# Reading a binder for diguanylate cyclase, position by position

The target is a diguanylate cyclase from Paraburkholderia, possibly one domain of the full protein.

Target sequence: MKGALSDRSLLSVAIIDLDDFKVINDHYGHPAGDRVLQNFAIEVSRQLRRTDLFGRLGGEEFAIFFPQTGREQAAGLIESILSSASVSKTQADQPRWTFSAGIDECGFDDTLSDLISRADAALYRAKRKGKGRVELAGSHSLTPA

Starting binder, 63 residues: SSFSLEELGALGVKIEEREEDGEKKTYVHLKLGPDNIRKEFELDDEEEVKKFLEFLRELEERR

This is the structural model for those sequences.
């Protein structure tokens, strides 16, 4: 079935890491860090579709699995969440927070490991480029050459 | 529609229930790639487990 990657069969993954979470804990204490995690999870859950799966990988790392969603659409949703975090009013005693994310979509013959590995690499690039941003895996073709 | 335990194991996936603080929690363990990278994520309920398995099934059926 040619062209399936641009239609209802697209699958994407985002790997997300909260920016500077250790610094937040060090300056504001662990209870404040826990509230940041809770507020992040609330904001994600508010914007995800019912079919999307949100999971915590540990500490300050999270994954979102997007069925029937290409990487550009997934990136748009993740960028919307990031924008909400950046402009959200918080109590004066609560830290502001951002996150970095790496995203890719399933290519032909990908395993789950392949997909997650590319999203992880994109997350690393987001952090190197200054954090607080979403990166797509840039070199992967949507179709075979 | 669902995977056997053998199929999940071959994909590096294990689903485990744990009791923490008197509550049941479900975890998906992923063993990824030749580097033996392990990731574990917590799921809230059986509905989320079904979503994960459906995602995995769709991904595997594309191969």

Nothing here has been measured in a lab: the structures are computed, and so is every effect, each called from a structure prediction model's own score for the interface.

## Where strand 3 meets helix 2

The first step applies L43W. The binder's Leu43 sits on strand 3, with its side chain against the target's Leu53. The substitution trades a mid-sized greasy side chain for a much larger aromatic one.

If L43W is applied to the binder, binding is predicted to go down, and by a large margin, so the starting design remains the incumbent. The model finds no placement of the changed binder that it trusts, which leaves no new contacts to read. Tryptophan's bulk may be too much for the space beside Leu53.

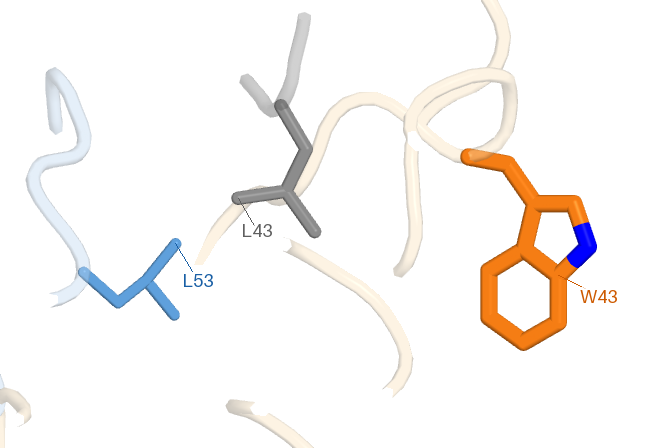
Close-up of L43W laid onto the earlier design's pose, with the old side chain in gray, the new one in orange and the target's Leu53 in blue. The close-ups each come from a single predicted structure, whose polar contacts are dashed; the text counts only contacts that most of the models share.

The next step is E48F. The binder's Glu48, on helix 2, also lies against the target's Leu53. Phenylalanine removes the negative charge and brings in an aromatic ring.

Against the target, E48F makes for a much worse binder, by prediction, and the incumbent stands. Again the modelled complex has no reliable arrangement. A greasy ring might look like a natural partner for a leucine, but here its extra size, or the lost charge, probably costs more than it gives.

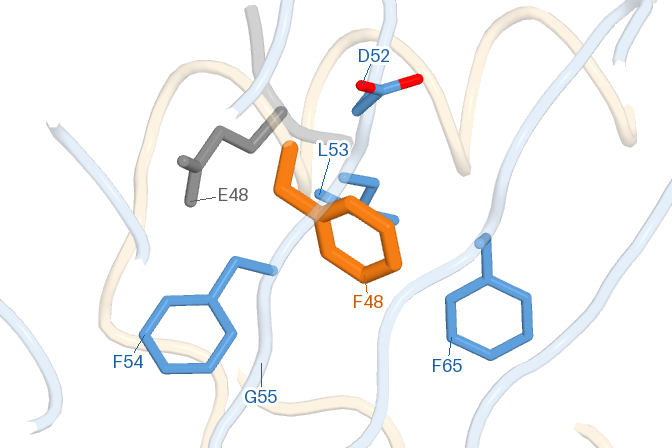
Close-up of E48F laid onto the earlier design's pose, near the target's Asp52, Leu53, Phe54, Gly55 and Phe65.

The same position is now tried with E48D. Glu48 still touches Leu53 in the incumbent; aspartate keeps the negative charge on a shorter side chain.

Binding with E48D improves, the model predicts, and this design becomes the incumbent. Asp48 keeps its contact with Leu53. Nearby, the binder's Phe41 now reaches the target's Leu53 and Ala63, and the binder's Phe55 reaches Leu115. The shorter acid may simply give these neighbors more room.

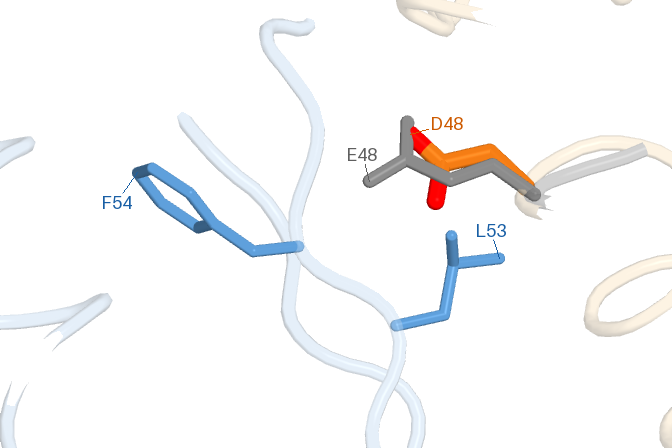
Close-up of E48D beside the target's Leu53 and Phe54.

## The greasy face of helix 2

Further along helix 2, the binder's Leu59 nestles among the target's Leu11, Cys106, Thr111 and Leu112. This step applies L59F.

Flagging L59F: probably far looser than the incumbent, which is kept. Phe59 holds all four of the old contacts and adds Asp110 and Leu115. Meanwhile Phe55 loses Leu115, Leu56 loses Leu112 and Arg63 loses Asp109. The likely reason is crowding: the larger ring gains contacts of its own while its neighbors lose theirs.

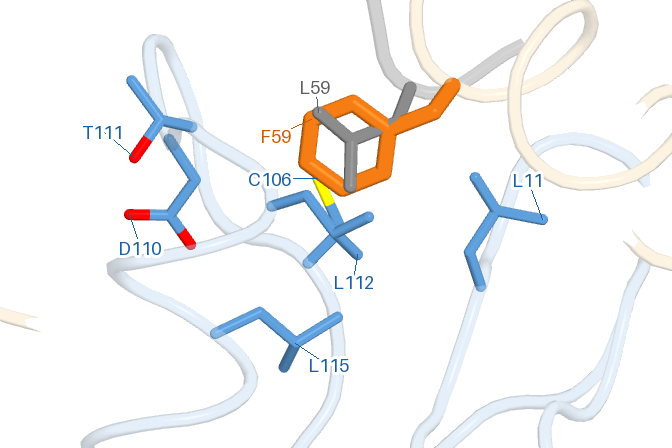
Close-up of L59F among the target's Leu11, Cys106, Asp110, Thr111, Leu112 and Leu115.

Three substitutions arrive together in the next step, F41V + F55W + E61H. On strand 3, Phe41 touches the target's Leu53, Phe54, Gly55, Leu57, Ala63 and Phe65. On helix 2, Phe55 touches Leu11, Val13, Phe65, Phe66, Pro67 and Leu115, while Glu61 makes no lasting contact.

If F41V + F55W + E61H is applied to the binder, binding is predicted to go down, and the incumbent stays. Val41 keeps only Gly55 and Leu57. Trp55 loses Val13 but gains Leu112 and a side-chain hydrogen bond to the backbone of Phe66; His61 touches nothing. Valine's smaller reach is a plausible cause, though the three effects can't be separated.

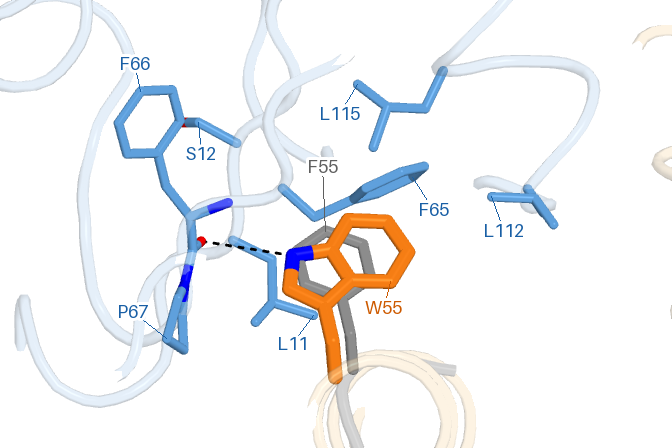
Close-up of F55W near the target's Leu11, Ser12, Phe65, Phe66, Pro67, Leu112 and Leu115.

The next step returns to the binder's Leu59, still set among Leu11, Cys106, Thr111 and Leu112, with L59I. Isoleucine is the same size and just as greasy, but branched differently.

Against the target, L59I makes for an essentially unchanged binder, by prediction, and the incumbent is kept. Ile59 holds all four contacts, although Phe41 gives up Leu53. Matching size and greasiness probably explains the small effect.

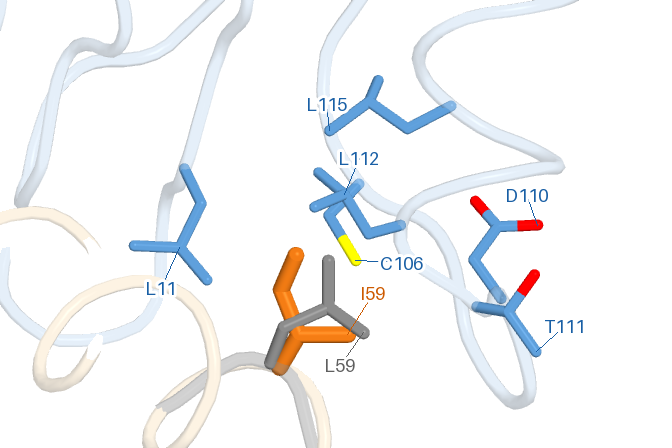
Close-up of L59I among the target's Leu11, Cys106, Asp110, Thr111, Leu112 and Leu115.

Now Phe55 is changed by itself, with F55L. In the incumbent its ring reaches the target's Leu11, Val13, Phe65, Phe66, Pro67 and Leu115.

Binding with F55L worsens, the model predicts, so the substitution is dropped. Leu55 keeps Phe65 and Pro67 and picks up Leu53, but the other four contacts go. Phe52 also loses Phe65, Leu56 loses Leu112 and Glu58 loses Leu11. Leucine is greasy enough but smaller than phenylalanine, and probably can't cover the same surface.

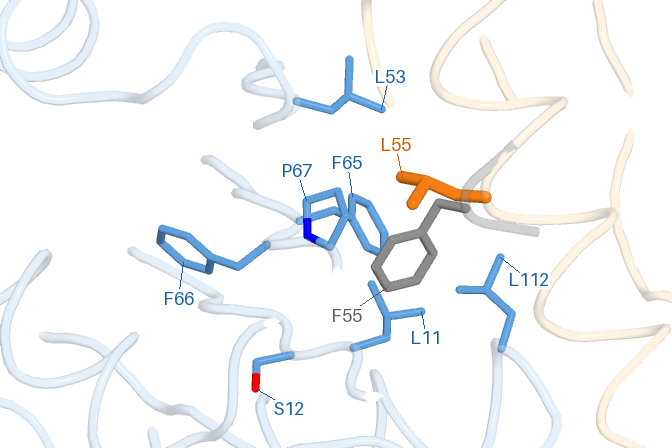
Close-up of F55L near the target's Leu11, Ser12, Leu53, Phe65, Phe66, Pro67 and Leu112.

## Helix 1 and the start of strand 3

This step pairs G9A + I37K. The binder's Gly9 is on helix 1 and its Ile37 is on strand 3; neither makes a lasting contact with the target.

Flagging G9A + I37K: probably tighter than the incumbent, and so carried forward. Ala9 and Lys37 don't touch the target either. Elsewhere, Leu30 gains Ile116, while Leu32 loses Ser113 and Lys39 loses Leu57. These shifts don't explain the gain. Lysine may suit a position away from the target better than greasy isoleucine does, but the pair was never split.

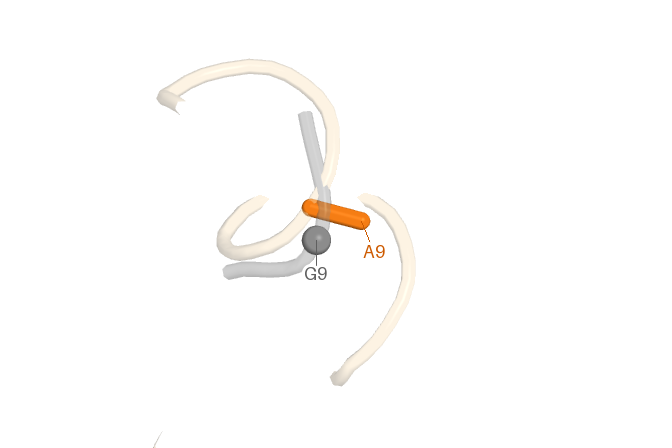
Close-up of G9A, where no target residue is close enough to be drawn.

## Strand 2, helix 2 and the loop after strand 3

The next step combines L30K + L56F + L59I. On strand 2, the binder's Leu30 touches the target's Ile116. On helix 2, Leu56 touches Leu112, and Leu59 touches Leu11, Cys106, Thr111 and Leu112.

If L30K + L56F + L59I is applied to the binder, binding is predicted to go down sharply, and the incumbent stays. Lys30 loses Ile116, Phe56 keeps Leu112 and Ile59 loses Leu11. Phe55 also lets go of Leu115, while Lys39 gains Leu57. L59I alone had little effect earlier, so suspicion falls on the other two, perhaps on a charged lysine replacing a greasy leucine, but neither is isolated.

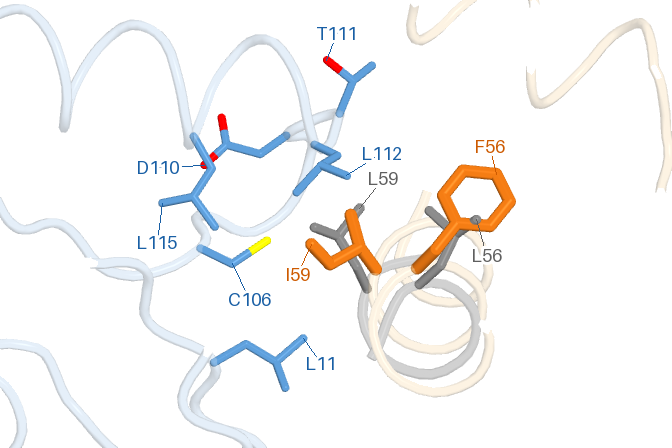
Close-up of L59I and L56F near the target's Leu11, Cys106, Asp110, Thr111, Leu112 and Leu115.

D44E comes next. The binder's Asp44 sits in the loop after strand 3, clear of the target, and glutamate lengthens it by one carbon without changing its charge.

Against the target, D44E makes for a practically unchanged binder, by prediction, and the incumbent is retained. Glu44 makes no lasting contact either. One acid replacing another away from the target has little to alter.

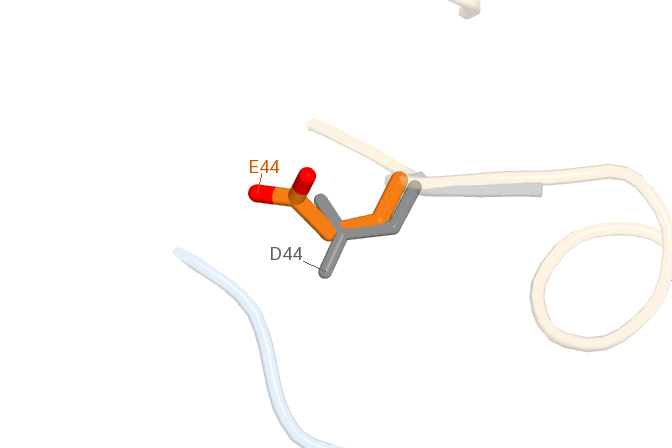
Close-up of D44E, where no target residue is close enough to be drawn.

The following step is F41V + F55V + R63Y. Phe41 still covers Leu53, Phe54, Gly55, Leu57, Ala63 and Phe65. Phe55 reaches Leu11, Ser12, Val13, Phe65, Phe66, Pro67 and Leu115. Arg63, at the binder's end, lies against the target's Asp109 and Asp110.

Binding with F41V + F55V + R63Y worsens greatly, the model predicts, and the incumbent holds its place. The computed pose is too uncertain to yield contacts. Two large rings shrink and a positive charge facing two aspartates disappears; any of these could contribute, and the step can't apportion the loss.

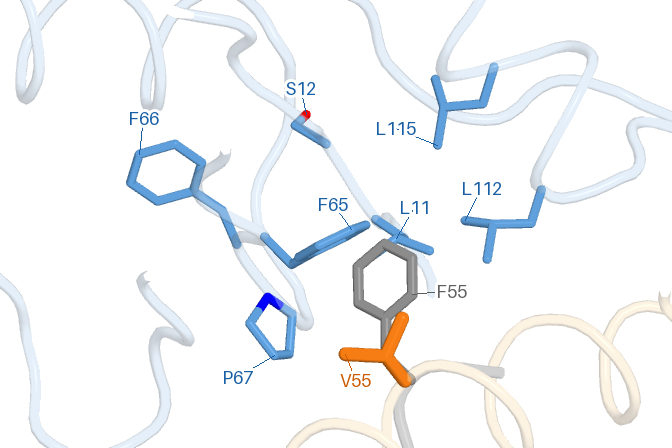
Close-up of F55V near the target's Leu11, Ser12, Phe65, Phe66, Pro67, Leu112 and Leu115.

## The far end of strand 3

This step joins E42P + D44E + E61A. The binder's Glu42, on strand 3, shares a backbone-to-backbone hydrogen bond with the target's Arg56. Asp44 and Glu61 make no lasting contact.

Flagging E42P + D44E + E61A: probably tighter than the incumbent, and the new design to beat. Pro42 only grazes Arg56, and Glu44 and Ala61 stay clear of the target. At the other end of the binder, its Leu11 gains a backbone-to-backbone hydrogen bond with the target's Leu112, the backbone of Gly12 bonds to Ser113, and Val13 touches Leu112. Leu32 loses Ile116, Leu43 loses Leu53 and Phe55 loses Leu115. The new contacts may outweigh the lost ones. D44E alone did little before, but the contacts don't show whether E42P, E61A or the combination matters.

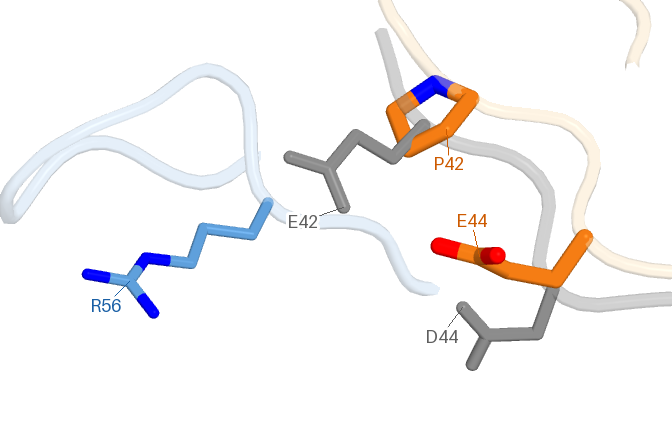
Close-up of E42P and D44E beside the target's Arg56.

Next comes E40R + P42D + R62K. On strand 3, Glu40 brushes the target's Arg56 and Leu57, and Pro42 brushes Arg56. On helix 2, the side chain of Arg62 hydrogen-bonds to the backbone of Ser9 and Cys106 and also lies against Leu11.

If E40R + P42D + R62K is applied to the binder, binding is predicted to go down by a wide margin, and the incumbent stays. No dependable pose emerges. Placing Arg40 near the target's Arg56 sets like charges close together, which may hurt, but the other two substitutions could matter as much.

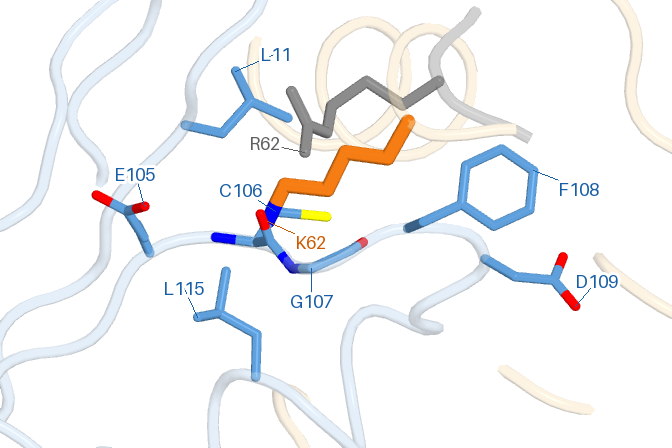
Close-up of R62K laid onto the earlier design's pose, near the target's Leu11, Glu105, Cys106, Gly107, Phe108, Asp109 and Leu115.

The next step is F41K alone. Phe41 touches the target's Leu53, Phe54, Gly55, Leu57, Ala63 and Phe65, a largely greasy set.

Against the target, F41K makes for a far worse binder, by prediction, and is set aside. The model can't place the complex with confidence. A charged side chain is a poor match for such greasy surroundings, which probably accounts for the drop.

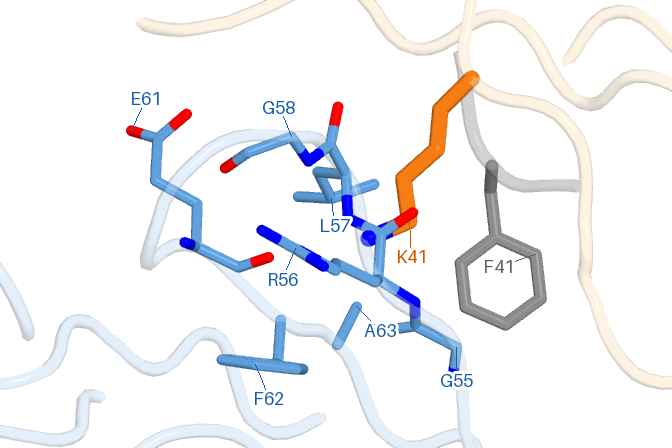
Close-up of F41K laid onto the earlier design's pose, near the target's Gly55, Arg56, Leu57, Gly58, Glu61, Phe62 and Ala63.

## From the helix 2 rim back to the strands

E58I is next. The binder's Glu58, on helix 2, lies against the target's Leu11, and its side chain hydrogen-bonds to the backbone of Gln68.

Binding with E58I holds, the model predicts, at about the same level, so the incumbent is kept. Ile58 touches Ser9, Leu11 and Gln68, while Leu59 loses Cys106. Greasy contact probably makes up for the lost hydrogen bond.

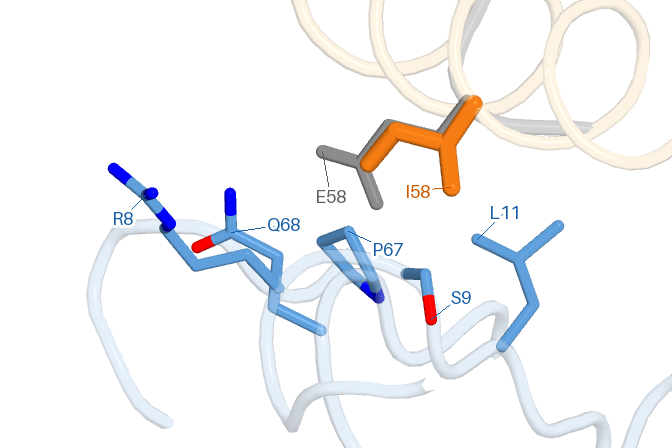
Close-up of E58I near the target's Arg8, Ser9, Leu11, Pro67 and Gln68.

The next step is L32K + F41A. On strand 2, the binder's Leu32 touches the target's Ile15 and Asp120; Phe41 keeps its six contacts, from Leu53 to Phe65.

Flagging L32K + F41A: probably far looser than the incumbent, which remains in place. The model offers no trustworthy pose. Alanine is too small to fill the space of a phenylalanine, a likely part of the problem, but the share due to L32K is unknown.

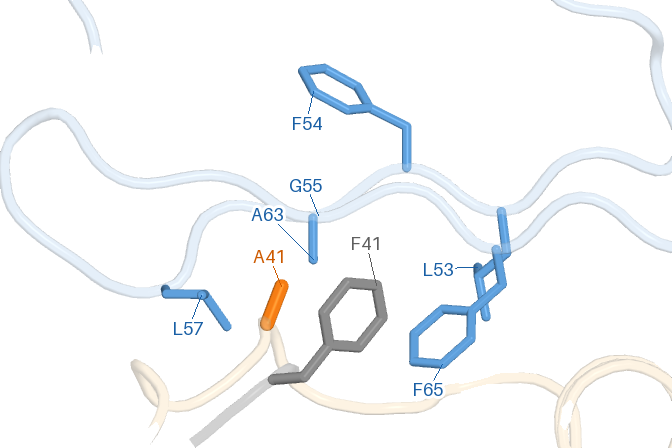
Close-up of F41A laid onto the earlier design's pose, near the target's Leu53, Phe54, Gly55, Leu57, Ala63 and Phe65.

Now E40T + L43Y. Both residues are on strand 3: Glu40 skims the target's Arg56 and Leu57, and Leu43 skims Leu53.

If E40T + L43Y is applied to the binder, binding is predicted to go down heavily, and the incumbent stays. The pose is again unreliable. Tyrosine, like the tryptophan tried at this position, is larger than leucine and may not fit, though E40T also removes a negative charge near Arg56.

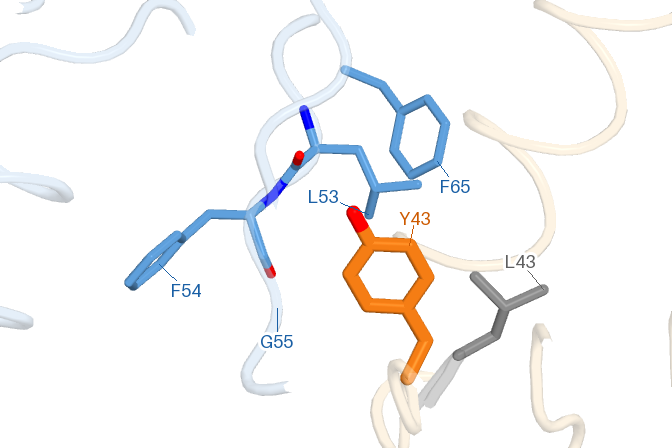
Close-up of L43Y laid onto the earlier design's pose, near the target's Leu53, Phe54, Gly55 and Phe65.

Another step changes two helix 2 rings together, F52L + F55L. Phe52 touches the target's Leu53, Phe65 and Leu112; Phe55 touches Leu11, Phe65, Phe66 and Pro67.

Against the target, F52L + F55L makes for a far worse binder, by prediction, and the incumbent is unchanged. No contacts can be read with confidence. F55L alone was already predicted to weaken binding, and shrinking a second ring probably deepens the loss, although F52L is never seen by itself.

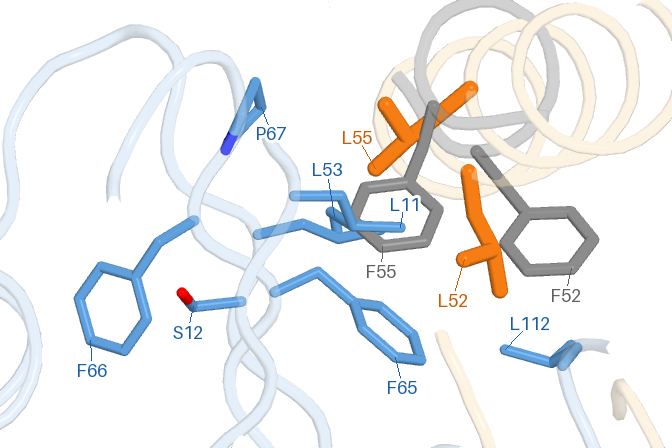
Close-up of F55L and F52L near the target's Leu11, Ser12, Leu53, Phe65, Phe66, Pro67 and Leu112.

## The complex as a whole

The best design overall is the one carrying E48D, G9A + I37K and E42P + D44E + E61A. It is predicted to bind far better than the starting design, in a pose the model holds with confidence.

Final binder: SSFSLEELAALGVKIEEREEDGEKKTYVHLKLGPDNKRKEFPLEDEEDVKKFLEFLRELEARR

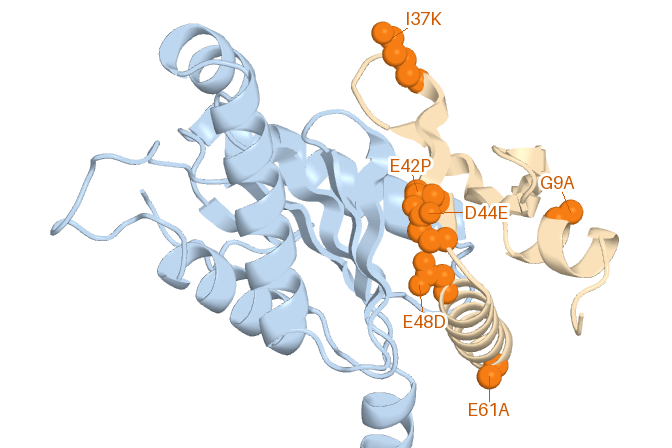
The whole final complex, with the target in pale blue, the binder in pale orange and the side chains that differ from the start shown as orange spheres.

## What this target wants from a binder

The predictions favor a greasy, aromatic center. Phe41 and Phe55 cover the target's surface around Leu53, Phe65, Phe66 and Pro67, and no replacement tried at either position helps. F41K and F55L show this individually; the valine, alanine and tryptophan versions came with other changes. Phe52 appears to belong to the same center, on less direct evidence.

Around that center, size matters. Position 59 wants a mid-sized greasy side chain: leucine and isoleucine serve about equally well, while phenylalanine costs a great deal. Position 43 looks similar, since tryptophan alone is predicted to be harmful and tyrosine fails in company. Position 48 favors a short acid, aspartate over glutamate, and rejects phenylalanine.

At the rim, position 58 accepts either glutamate or isoleucine. Arg62, bonded to the backbone of Ser9 and Cys106, and Arg63, paired with the negative charge of Asp109, look worth keeping, though they were changed only alongside other residues. The same caution applies to greasy Leu30 and Leu32 on strand 2.

Positions that don't touch the target can still matter. The sets containing G9A, I37K, E42P and E61A are predicted to help, without showing which member does the work; D44E alone is neutral. What the predictions advise against is charge or lost bulk at Phe41, a smaller side chain at Phe55, and oversized rings at positions 43, 48 and 59.